Replacements in a nanobody directed at Aquifex aeolicus ThiD

The target was hydroxymethylpyrimidine/phosphomethylpyrimidine kinase (ThiD) from Aquifex aeolicus.

Target sequence: MIALSIAGFDNSGGAGTLADIRTFKHFGIYGVAVITALAVQNTQKVYEVFPIPPDVVKEELKAIFEDFPIKGVKIGMLANKEIAEVVYETLKSKKTNFIVLDPVFRSKSGRELLSEEGVEFLKSEFIKIVDLITPNVPEAEILCGEEIKSLEDVKNCAQKIYSLGAKSVLIKGGHLKGNYAIDILYDGKSFYEFKAPKIAGKTPRGTGCVYSSAILANYLRHKDLIKAIKTAKDFITEAIKNSKKLGKGYEIMDF

Starting nanobody, numbered sequentially along the chain: EVQLVESGGRLVRTGGSLRLSCAASGRTFSDYLMGWFRQAPGKEREVVAAIYRSGGSTWHADFVKGRFTISRDNAKNTVYLQMNSLKPEDTAVYYCAADYSGYEFDYWGQGTQVTVSS

Modelled complex:
């Protein structure tokens, strides 16, 4: 079973393609990668982000798909519209994959990780090839064009995102319930809740990357999206709890 | 890159009232679910109340229900905890926290001491 990560390269190892590959390996999935951008960062700061030339991204995708039987694809940071277009055109022509999109628009520190034009392309075209999109609440608001103030708004926003073309929508942190992190899945028919305790005092990087990659890995193992999300949510909760301060800044999930 | 600064903690008598404030700086305040936590000596930190990004939905722990009210003013980048009918068991350090990711509270303030005397 082989999975492809299409994401940025976080040279600190906490997020991006390195986190995705480590997550795939943890669940017994062989991971391959296509890098969309190089980040110059450590656990304290992102100094600079260099998008990979779109032609290079295209050639890496070509090389991977001609050699490997890719069963699943996890997409993270896309950087700009041109890279998003290359990824979209490549994946649109492939028949087999379960595609998980983590719609990374901004970093935890507020840095733009997809241009406005890229966001519009994602909403209008890219989303239509996506089997599962995993926005957090701010990302979901961007996608559905509406402010989320309540559980009813989360559900309405999930349905609107579904109507853009995604086969299923998982809004992370979409319901307020005390000490619990509650995610809401809409699969086109029903809503499902996934809850786990929120962890106080830990702020590791890469939680979105690890969660979405764990969902893909467990979907490939079980062929059951509900079970995959449940397993992945339990995994990310434990990974956050056990995260370590390996550098001078944010914790890293070491698994 | 969000900094949270609590204020308003002090000594009050049983039955009294107190309003805590938490000022946020950095990123757009409206992007965060905000919460108040407390920690009494020798106890684990516990959630007191939480408020959704836009202020439309709130949650309060059972032990403060009807007595404490969380609110927010996004124009002032501030979250509040109105504390009424205070009891000695409400004595604790109160912490403001912000959640962006939906998995954990990403940012924490330094805390403000509330002491309720008999």
């Amino acid at each position: 079973m082989i999975a492809l990560s299409i994401a940025g390269f976080d040279n600190s190892g906490g997020a991006g393609t390195l986190a995705d590959i480590r997550t795939f390996k943890h669940f017994g999935i062989y991971g391959v990668a296509v890098i969309t951008a190089l980040a110059v960062q450590n656990t304290q700061k992102v100094y600079e982000v260099f998008p990979i030339p779109p032609d290079v991204v295209k050639e890496e995708l070509k090389a991977i798909f001609e050699d490997f039987p890719i069963k699943g694809v996890k997409i993270g940071m896309l950087a700009n519209k041109e890279i998003a277009e290359v990824v979209y055109e490549t994946l649109k022509s492939k028949k087999t994959n379960f595609i998980v999109l983590d719609p990374v628009f901004r970093s935890k520190s507020g840095r733009e990780l997809l241009s406005e034009e890229g966001v519009e392309f994602l909403k209008s075209e890219f989303i239509k090839i996506v089997d599962l999109i995993t926005p957090n609440v701010p990302e979901a608001e961007i996608l559905c064009g509406e402010e989320i103030k309540s559980l009813e708004d989360v559900k309405n926003c999930a349905q609107k995102i579904y109507s853009l073309g995604a086969k299923s929508v998982l809004i992370k942190g979409g319901h307020l319930k005390g000490n619990y992190a509650i995610d809401i899945l809409y699969d086109g028919k029903s809503f499902y809740e996934f809850k786990a305790p929120k962890i106080a005092g830990k702020t590791p990087r890469g939680t979105g990357c690890v969660y979405s990659s764990a969902i893909l890995a467990n979907y490939l193992r079980h062929k059951d999206l509900i079970k995959a999300i449940k397993t992945a949510k339990d995994f990310i909760t434990e990974a956050i709890k056990n995260s370590k301060k390996l550098g001078k800044g944010y914790e890293i999930m070491d698994f | 890159e969000v900094q949270l600064v609590e204020s308003g903690g002090r000594l009050v008598r049983t039955g009294g009232s107190l309003r805590l404030s938490c000022a946020a700086s950095g990123r757009t305040f409206s992007d965060y679910l905000m919460g108040w936590f407390r920690q009494a000596p020798g106890k684990e930190r516990e959630v007191v109340a939480a408020i959704y990004r836009s202020g439309g939905s709130t949650w309060h722990a059972d032990f403060v229900k009807g007595r404490f009210t969380i609110s927010r003013d996004n124009a002032k980048n501030t979250v509040y905890l109105q504390m009424n009918s205070l009891k000695p068991e409400d004595t604790a350090v109160y912490y403001c926290a912000a959640d962006y990711s939906g998995y954990e509270f990403d940012y924490w303030g330094q805390g403000t001491q509330v002491t309720v005397s008999s």

Every structure and outcome described here came from computational prediction, and none was measured at the bench.

The interface after L33Y, in the binder's CDR1, was predicted to be more stable. Neither the starting design nor the mutant could be placed reliably on the target, so no particular contact accounted for the gain. The mutant became the parent, the design on which further replacements were made.

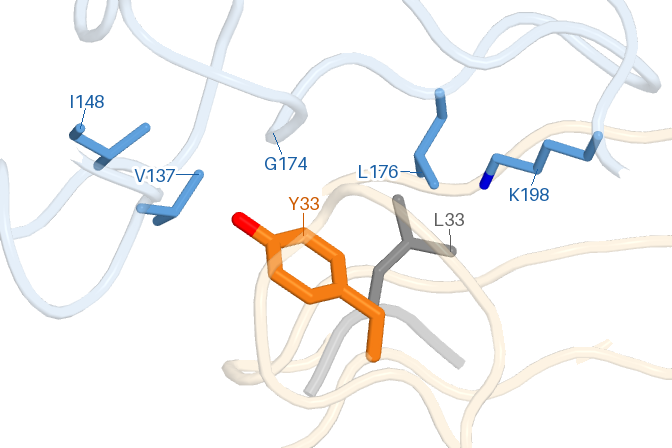
L33Y, with the old side chain in gray, the new one in orange, and target Val137, Ile148, Gly174, Leu176 and Lys198 in blue. The close-ups each come from a single predicted structure, whose polar contacts are dashed; some don't hold up in repeat predictions, and the text doesn't count them.

For the S57Y mutant, in CDR2, the predicted strength of binding shrank. The binder's position remained uncertain with either residue, leaving the cost of the larger ring unexplained. The parent kept Ser57.

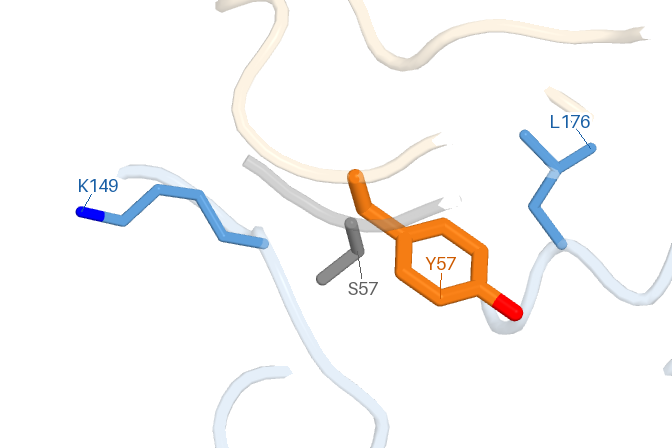
S57Y, shown with target Lys149 and Leu176.

The computed verdict on R27S+Y33A was a large gain. The binder now adopted a well-defined position, although neither Ser27 nor Ala33 in CDR1 made a lasting contact with the target. Removing a bulky side chain may have let the surfaces meet, but this pair alone could not show which removal mattered. Both replacements were carried forward.

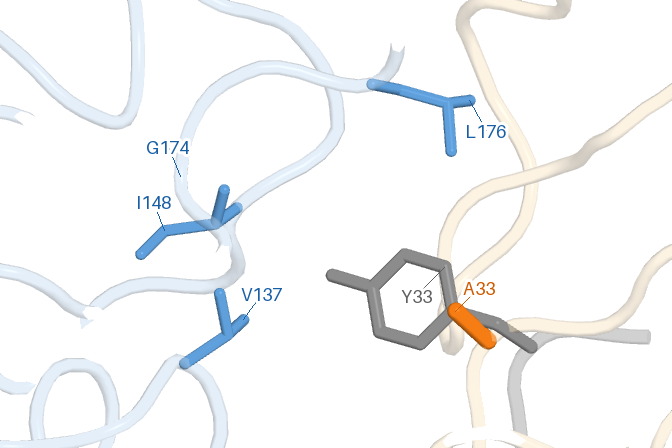
Y33A, shown with target Val137, Ile148, Gly174 and Leu176.

Restoring arginine with S27R brought essentially no change in predicted binding. Unlike the serine, Arg27 hydrogen-bonded to the backbone of target Gly110, but it also lay near the positive charge of target Arg106, and the effects may have cancelled. Since arginine could return without a penalty, the preceding gain was attributable to Y33A. The parent retained Ser27.

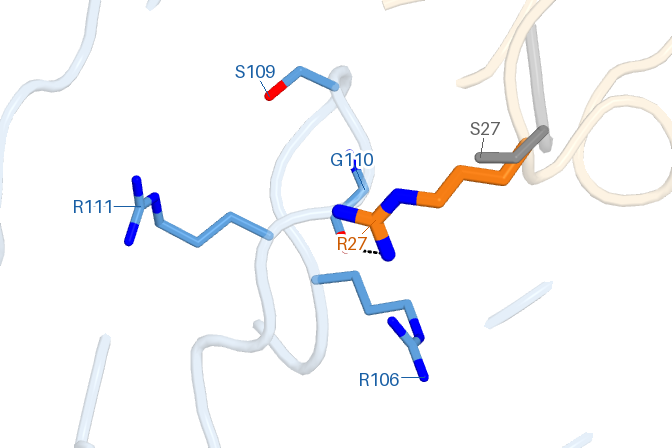
S27R, shown with target Arg106, Ser109, Gly110 and Arg111.

After S27F+E104L, the modelled interface was slightly less stable. Phe27 found no consistent partner, just as serine had not. In CDR3, Glu104 had formed a salt bridge with target Lys108 and rested against Pro204, whereas leucine lay against target Thr203, Pro204 and Ile240. Binder Ser54 also gained a hydrogen bond to the backbone of target Ile148. The added packing perhaps fell short of repaying the lost salt bridge, and the mutant was set aside.

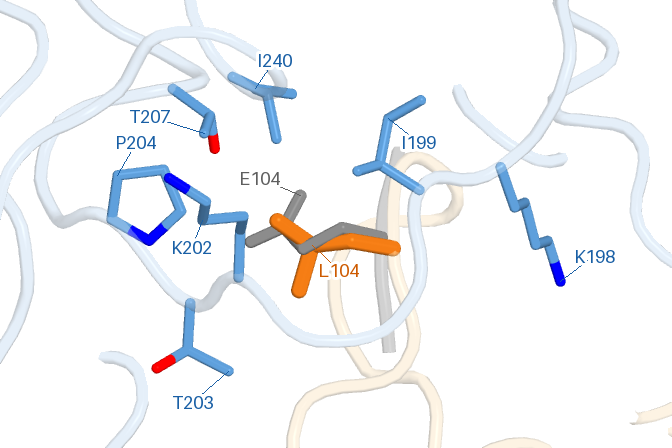
E104L, shown with target residues including Thr203, Pro204 and Ile240.

For W59Y+E104Y+Y107K, predicted binding weakened slightly. Tyr59 in CDR2 covered target Lys177 and Gly178 as tryptophan had. Tyr104 exchanged the salt bridge for hydrogen bonds to target Lys108 and the Pro204 backbone, and nestled among Ile199, Lys202, Thr203, Pro204 and Ile240. Lys107, however, lost the tyrosine's hydrogen bond to target Tyr250. Elsewhere, binder Glu1 and Thr28 gained contacts while Tyr32, Val47 and Tyr100 lost some. No single replacement could be blamed, and the parent stood.

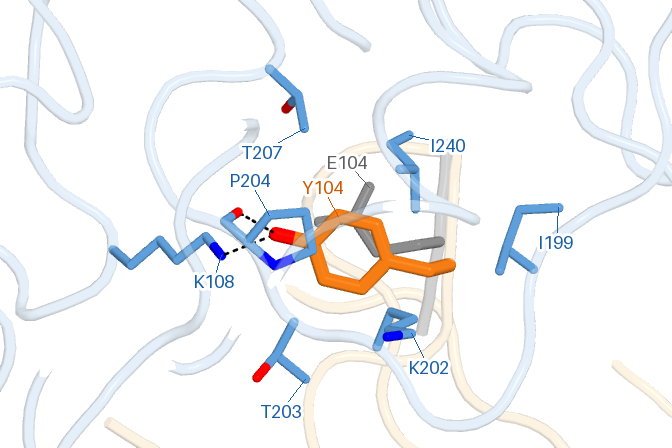
E104Y, shown with target residues including Lys108, Ile199, Pro204 and Ile240.

S27R+Y32H+E104L came out as a probable loss in predicted binding. Arg27 made no persistent contact this time, His32 in CDR1 lost the hydrogen bond from Tyr32 to the backbone of target Lys108, and Leu104 again traded its salt bridge for packing against target Thr203, Pro204 and Ile240. Loosening the hold on both the backbone and side chain of Lys108 was a plausible cause. None of these replacements was kept.

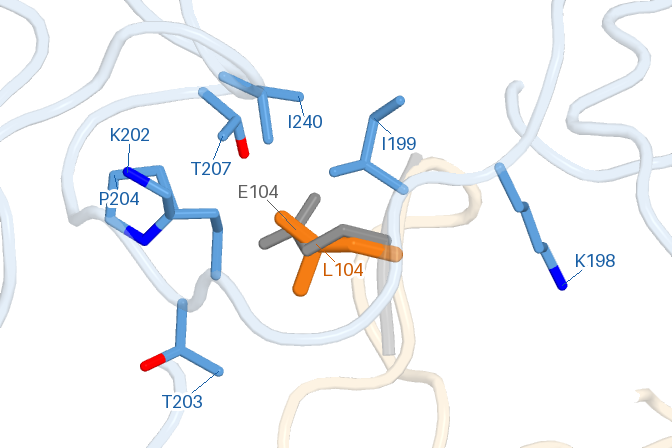
E104L, shown with target residues including Ile199, Thr203, Pro204 and Ile240.

Introducing T28R+A50L+S101E+E104F produced a large predicted improvement. In CDR1, where Thr28 had been unengaged, Arg28 hydrogen-bonded to the backbones of target Ser107 and Lys108 and leaned on Gly110, despite the like charge of Arg106 nearby. In CDR2, Leu50 kept alanine's contact with target Leu176 and extended to Lys177. In CDR3, Glu101 only grazed the target, as serine had, while Phe104 gave up the salt bridge and settled against target Thr203, Pro204, Thr207 and Ile240.

The surroundings adjusted too. Binder Ala33 now met target Leu176, and binder Tyr52 switched a hydrogen bond from the backbone of target Leu176 to that of Leu151, while binder Tyr32 and Tyr103 lost contacts with target Lys108 and Lys172, respectively. Fuller nonpolar packing was a reasonable explanation, but the credit belonged to the four replacements together. This mutant became the parent.

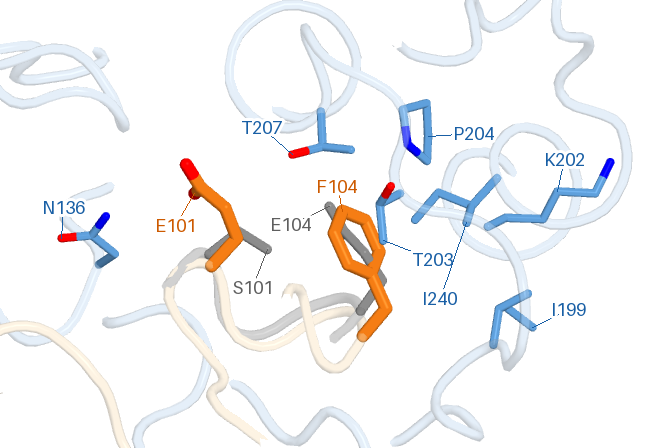
E104F and S101E, shown with target residues including Asn136, Thr203, Pro204, Thr207 and Ile240.

The interface after S57D+H60Y was predicted to be less stable. Asp57 preserved the main-chain hydrogen bond with target Lys149 and the contact with Ser150, but lost serine's side-chain bond to the Lys149 backbone. Framework position 60 had no regular target contact with either residue. Binder Asp31 gained a salt bridge to target Arg106, while binder Val47 and Tyr100 drew away from target Asn179 and Pro138. Either replacement could have been responsible, and both were dropped.

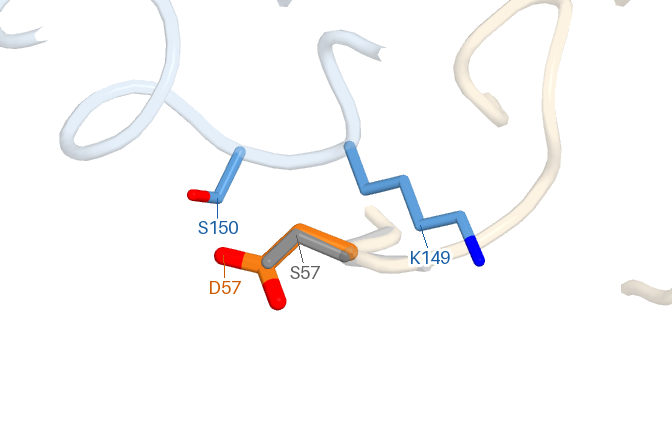
S57D, shown with target Lys149 and Ser150.

For A33R+S57D, the expected strength of binding fell sharply. Asp57 lacked the same hydrogen bond as before. Arg33 kept alanine's contact with target Leu176 and added packing and a backbone hydrogen bond at Gly173, but binder Leu50 lost touch with target Lys177. Together with the benefit of Y33A, this suggested that a long side chain at position 33 crowded the interface even while making contacts of its own. The parent was unchanged.

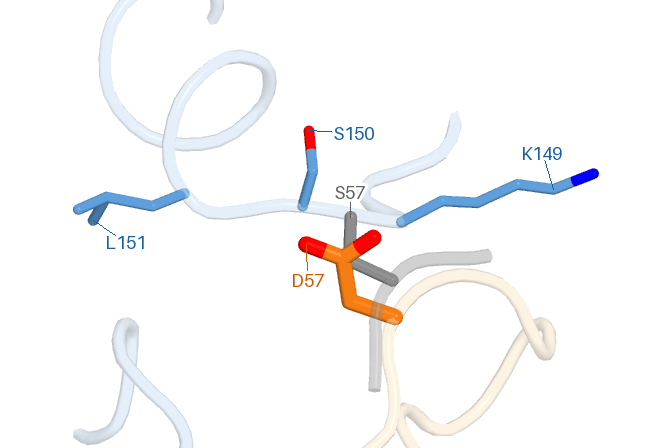
S57D, shown with target Lys149, Ser150 and Leu151.

The computed verdict on S57D+F104L was a loss. Asp57 behaved as it had previously. Leu104 still reached target Thr203 and Ile240, but no longer Pro204 or Thr207, although binder Tyr103 regained contact with target Lys172. The broad phenyl ring seemed to fill this patch better than leucine, with the caveat that Asp57 may have shared the cost. The parent kept Ser57 and Phe104.

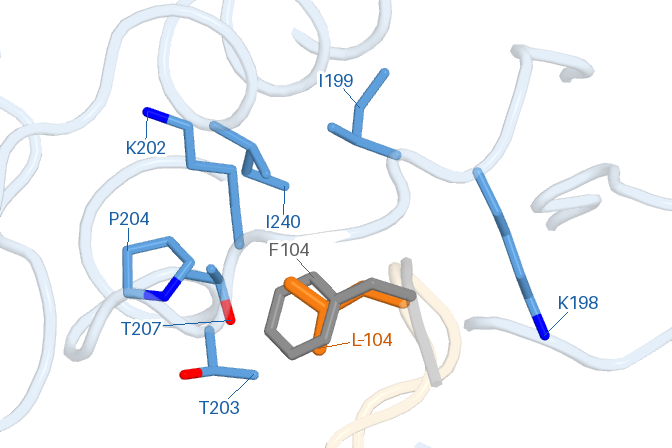
F104L, shown with target residues including Thr203, Pro204, Thr207 and Ile240.

Making S57D+D99E left predicted binding about the same. Glu99 in CDR3 maintained aspartate's salt bridge to target Lys198, so either length of acid appeared to serve. Asp57 again lacked serine's side-chain hydrogen bond. Unless Glu99 was compensating, that bond was worth little, which pointed toward H60Y, A33R and F104L as the main causes of the preceding losses. The mutant was not adopted.

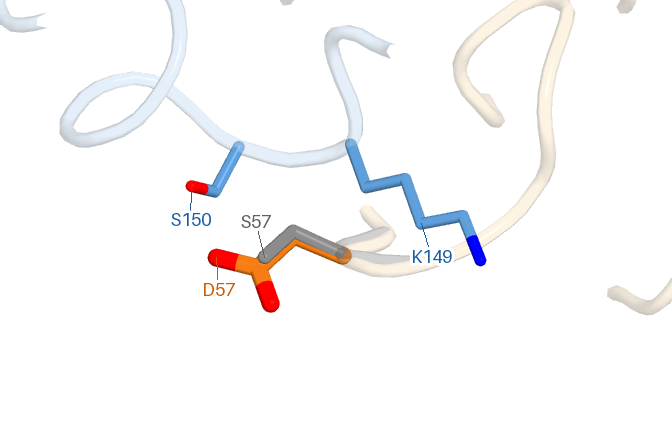
S57D, shown beside target Lys149 and Ser150.

After Y52I+G55E+W59Q, all in CDR2, the modelled interface was far less stable. In the parent, Tyr52 lay against target Ile148, Lys149, Ser150 and Leu176 and hydrogen-bonded to the backbones of Leu151 and Gly174. Binder Trp59 covered target Lys177 and Gly178, and binder Gly55 just brushed target Lys149. The mutant could no longer be placed reliably and was discarded. Losing both aromatic side chains was a likely cause, though replacing a flexible glycine could also have strained the loop.

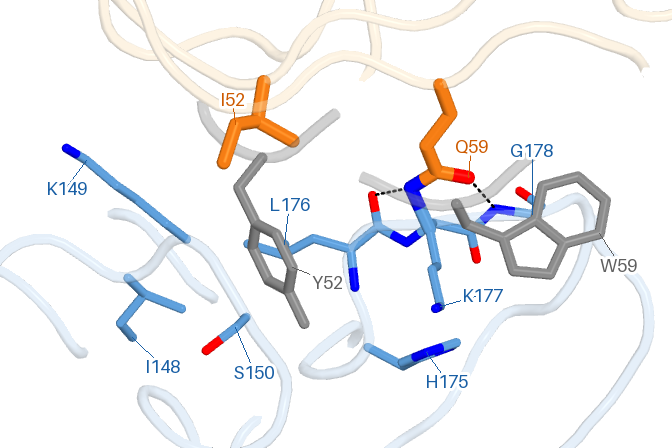
Y52I and W59Q, shown with target Ile148 to Ser150 and His175 to Gly178.

For S57E+Y107H, the predicted strength of binding grew slightly. Glu57 retained the main-chain pairing with target Lys149 and the contact with Ser150, and its side chain bonded to the backbone of target Leu151 where serine's had bonded to that of Lys149. Its extra length presumably allowed a reach that aspartate lacked. In CDR3, Tyr107 had only skimmed target Lys108 and Tyr250, and histidine made no lasting contact. The contributions could not be separated, and both replacements passed into the new parent.

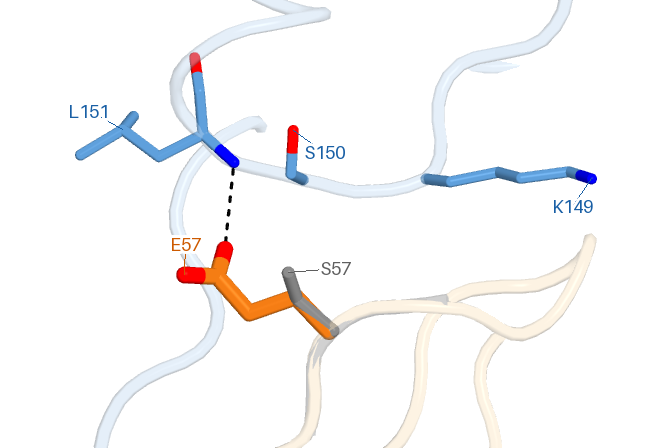
S57E, shown with target Lys149, Ser150 and Leu151.

W59Q on its own registered a slight predicted loss. Glutamine still touched target Lys177, but hydrogen-bonded to the Gly178 backbone in place of tryptophan's packing there. New contacts from binder Arg28, Glu101 and Tyr103, to target Arg106, Thr207 and Ile236 respectively, did not make up the difference, and Trp59 stayed. A flat ring seemed to suit this stretch a little better, and the small penalty implied that the earlier collapse had required Y52I, G55E or both.

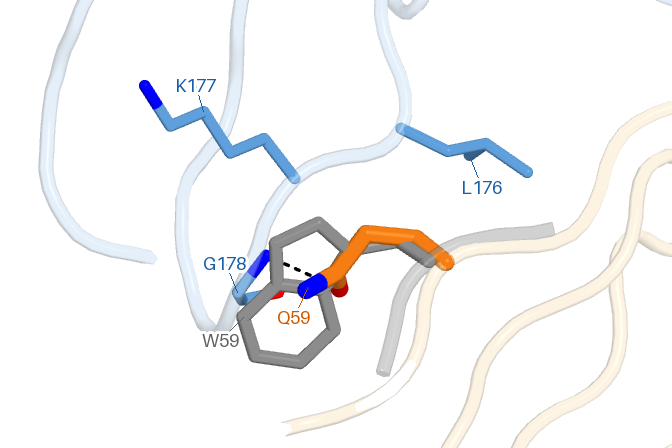
W59Q, shown with target Leu176, Lys177 and Gly178.

The charge reversal R28E brought no appreciable change in predicted binding. In this parent, Arg28 made only glancing contact with target Arg106, and Glu28 was similarly loose against target Lys108, Ser109 and Gly110. Charge apparently mattered little at so lightly engaged a position, and Arg28 was retained.

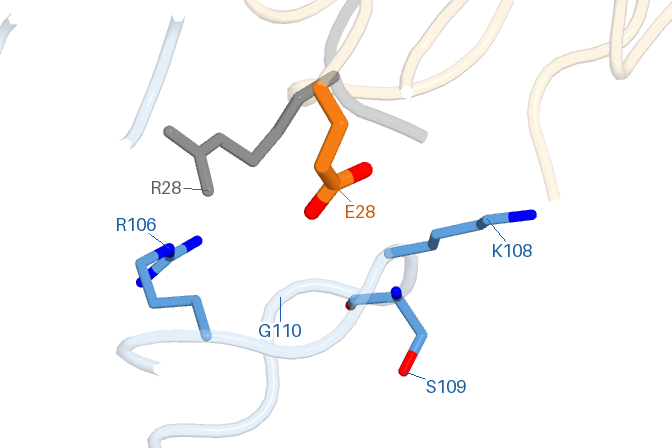
R28E, shown with target Arg106, Lys108, Ser109 and Gly110.

The best design was therefore the parent established by S57E+Y107H, which differed from the start by R27S+T28R+L33A+A50L+S57E+S101E+E104F+Y107H. It was predicted to bind far better than the starting nanobody, with a confidently modelled interface.

Final sequence: EVQLVESGGRLVRTGGSLRLSCAASGSRFSDYAMGWFRQAPGKEREVVALIYRSGGETWHADFVKGRFTISRDNAKNTVYLQMNSLKPEDTAVYYCAADYEGYFFDHWGQGTQVTVSS

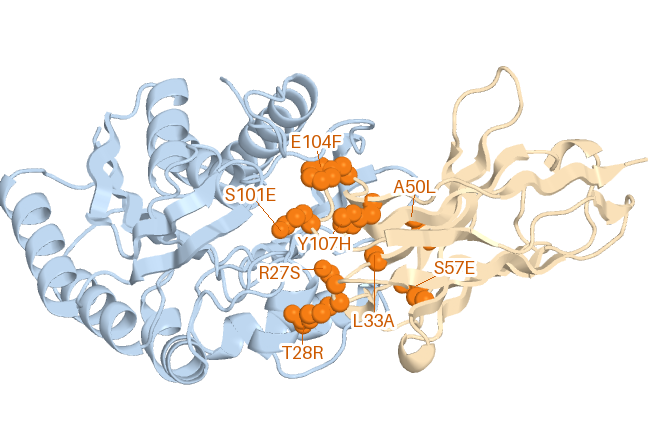
The whole final complex, with the target in pale blue, the binder in pale orange and the side chains that differ from the start as orange spheres.

Overall, the predictions favored a binder that held this target through CDR2 and CDR3, with a small residue at CDR1 position 33 facing target Leu176. Alanine there gave the clearest large gain traceable to one replacement, although size was not the whole story, since tyrosine had outperformed leucine. In CDR2, the favored arrangement spread nonpolar Leu50 and aromatic Tyr52 and Trp59 over target Leu176 to Gly178, with Tyr52 also bonding to the target's backbone. Binder position 57 suited a hydrogen-bonding glutamate or serine, and binder Arg53, never varied, paired with target Glu141.

In CDR3, the predictions favored phenylalanine at 104 against target Thr203, Pro204, Thr207 and Ile240, though it was never tested alone, and accepted either acid at 99 opposite target Lys198. Binder Tyr103 paired its backbone with target Ile199 and lay against Thr207, Tyr211 and Ile240, while binder Asp106 formed a salt bridge with target Lys108; neither binder residue was varied. Positions 27 and 28 tolerated changes of charge. The replacements to avoid, on these predictions, were bulky residues at 33, tyrosine at 57, probably leucine at 104, and changes that stripped CDR2 of its aromatic rings and Gly55 together.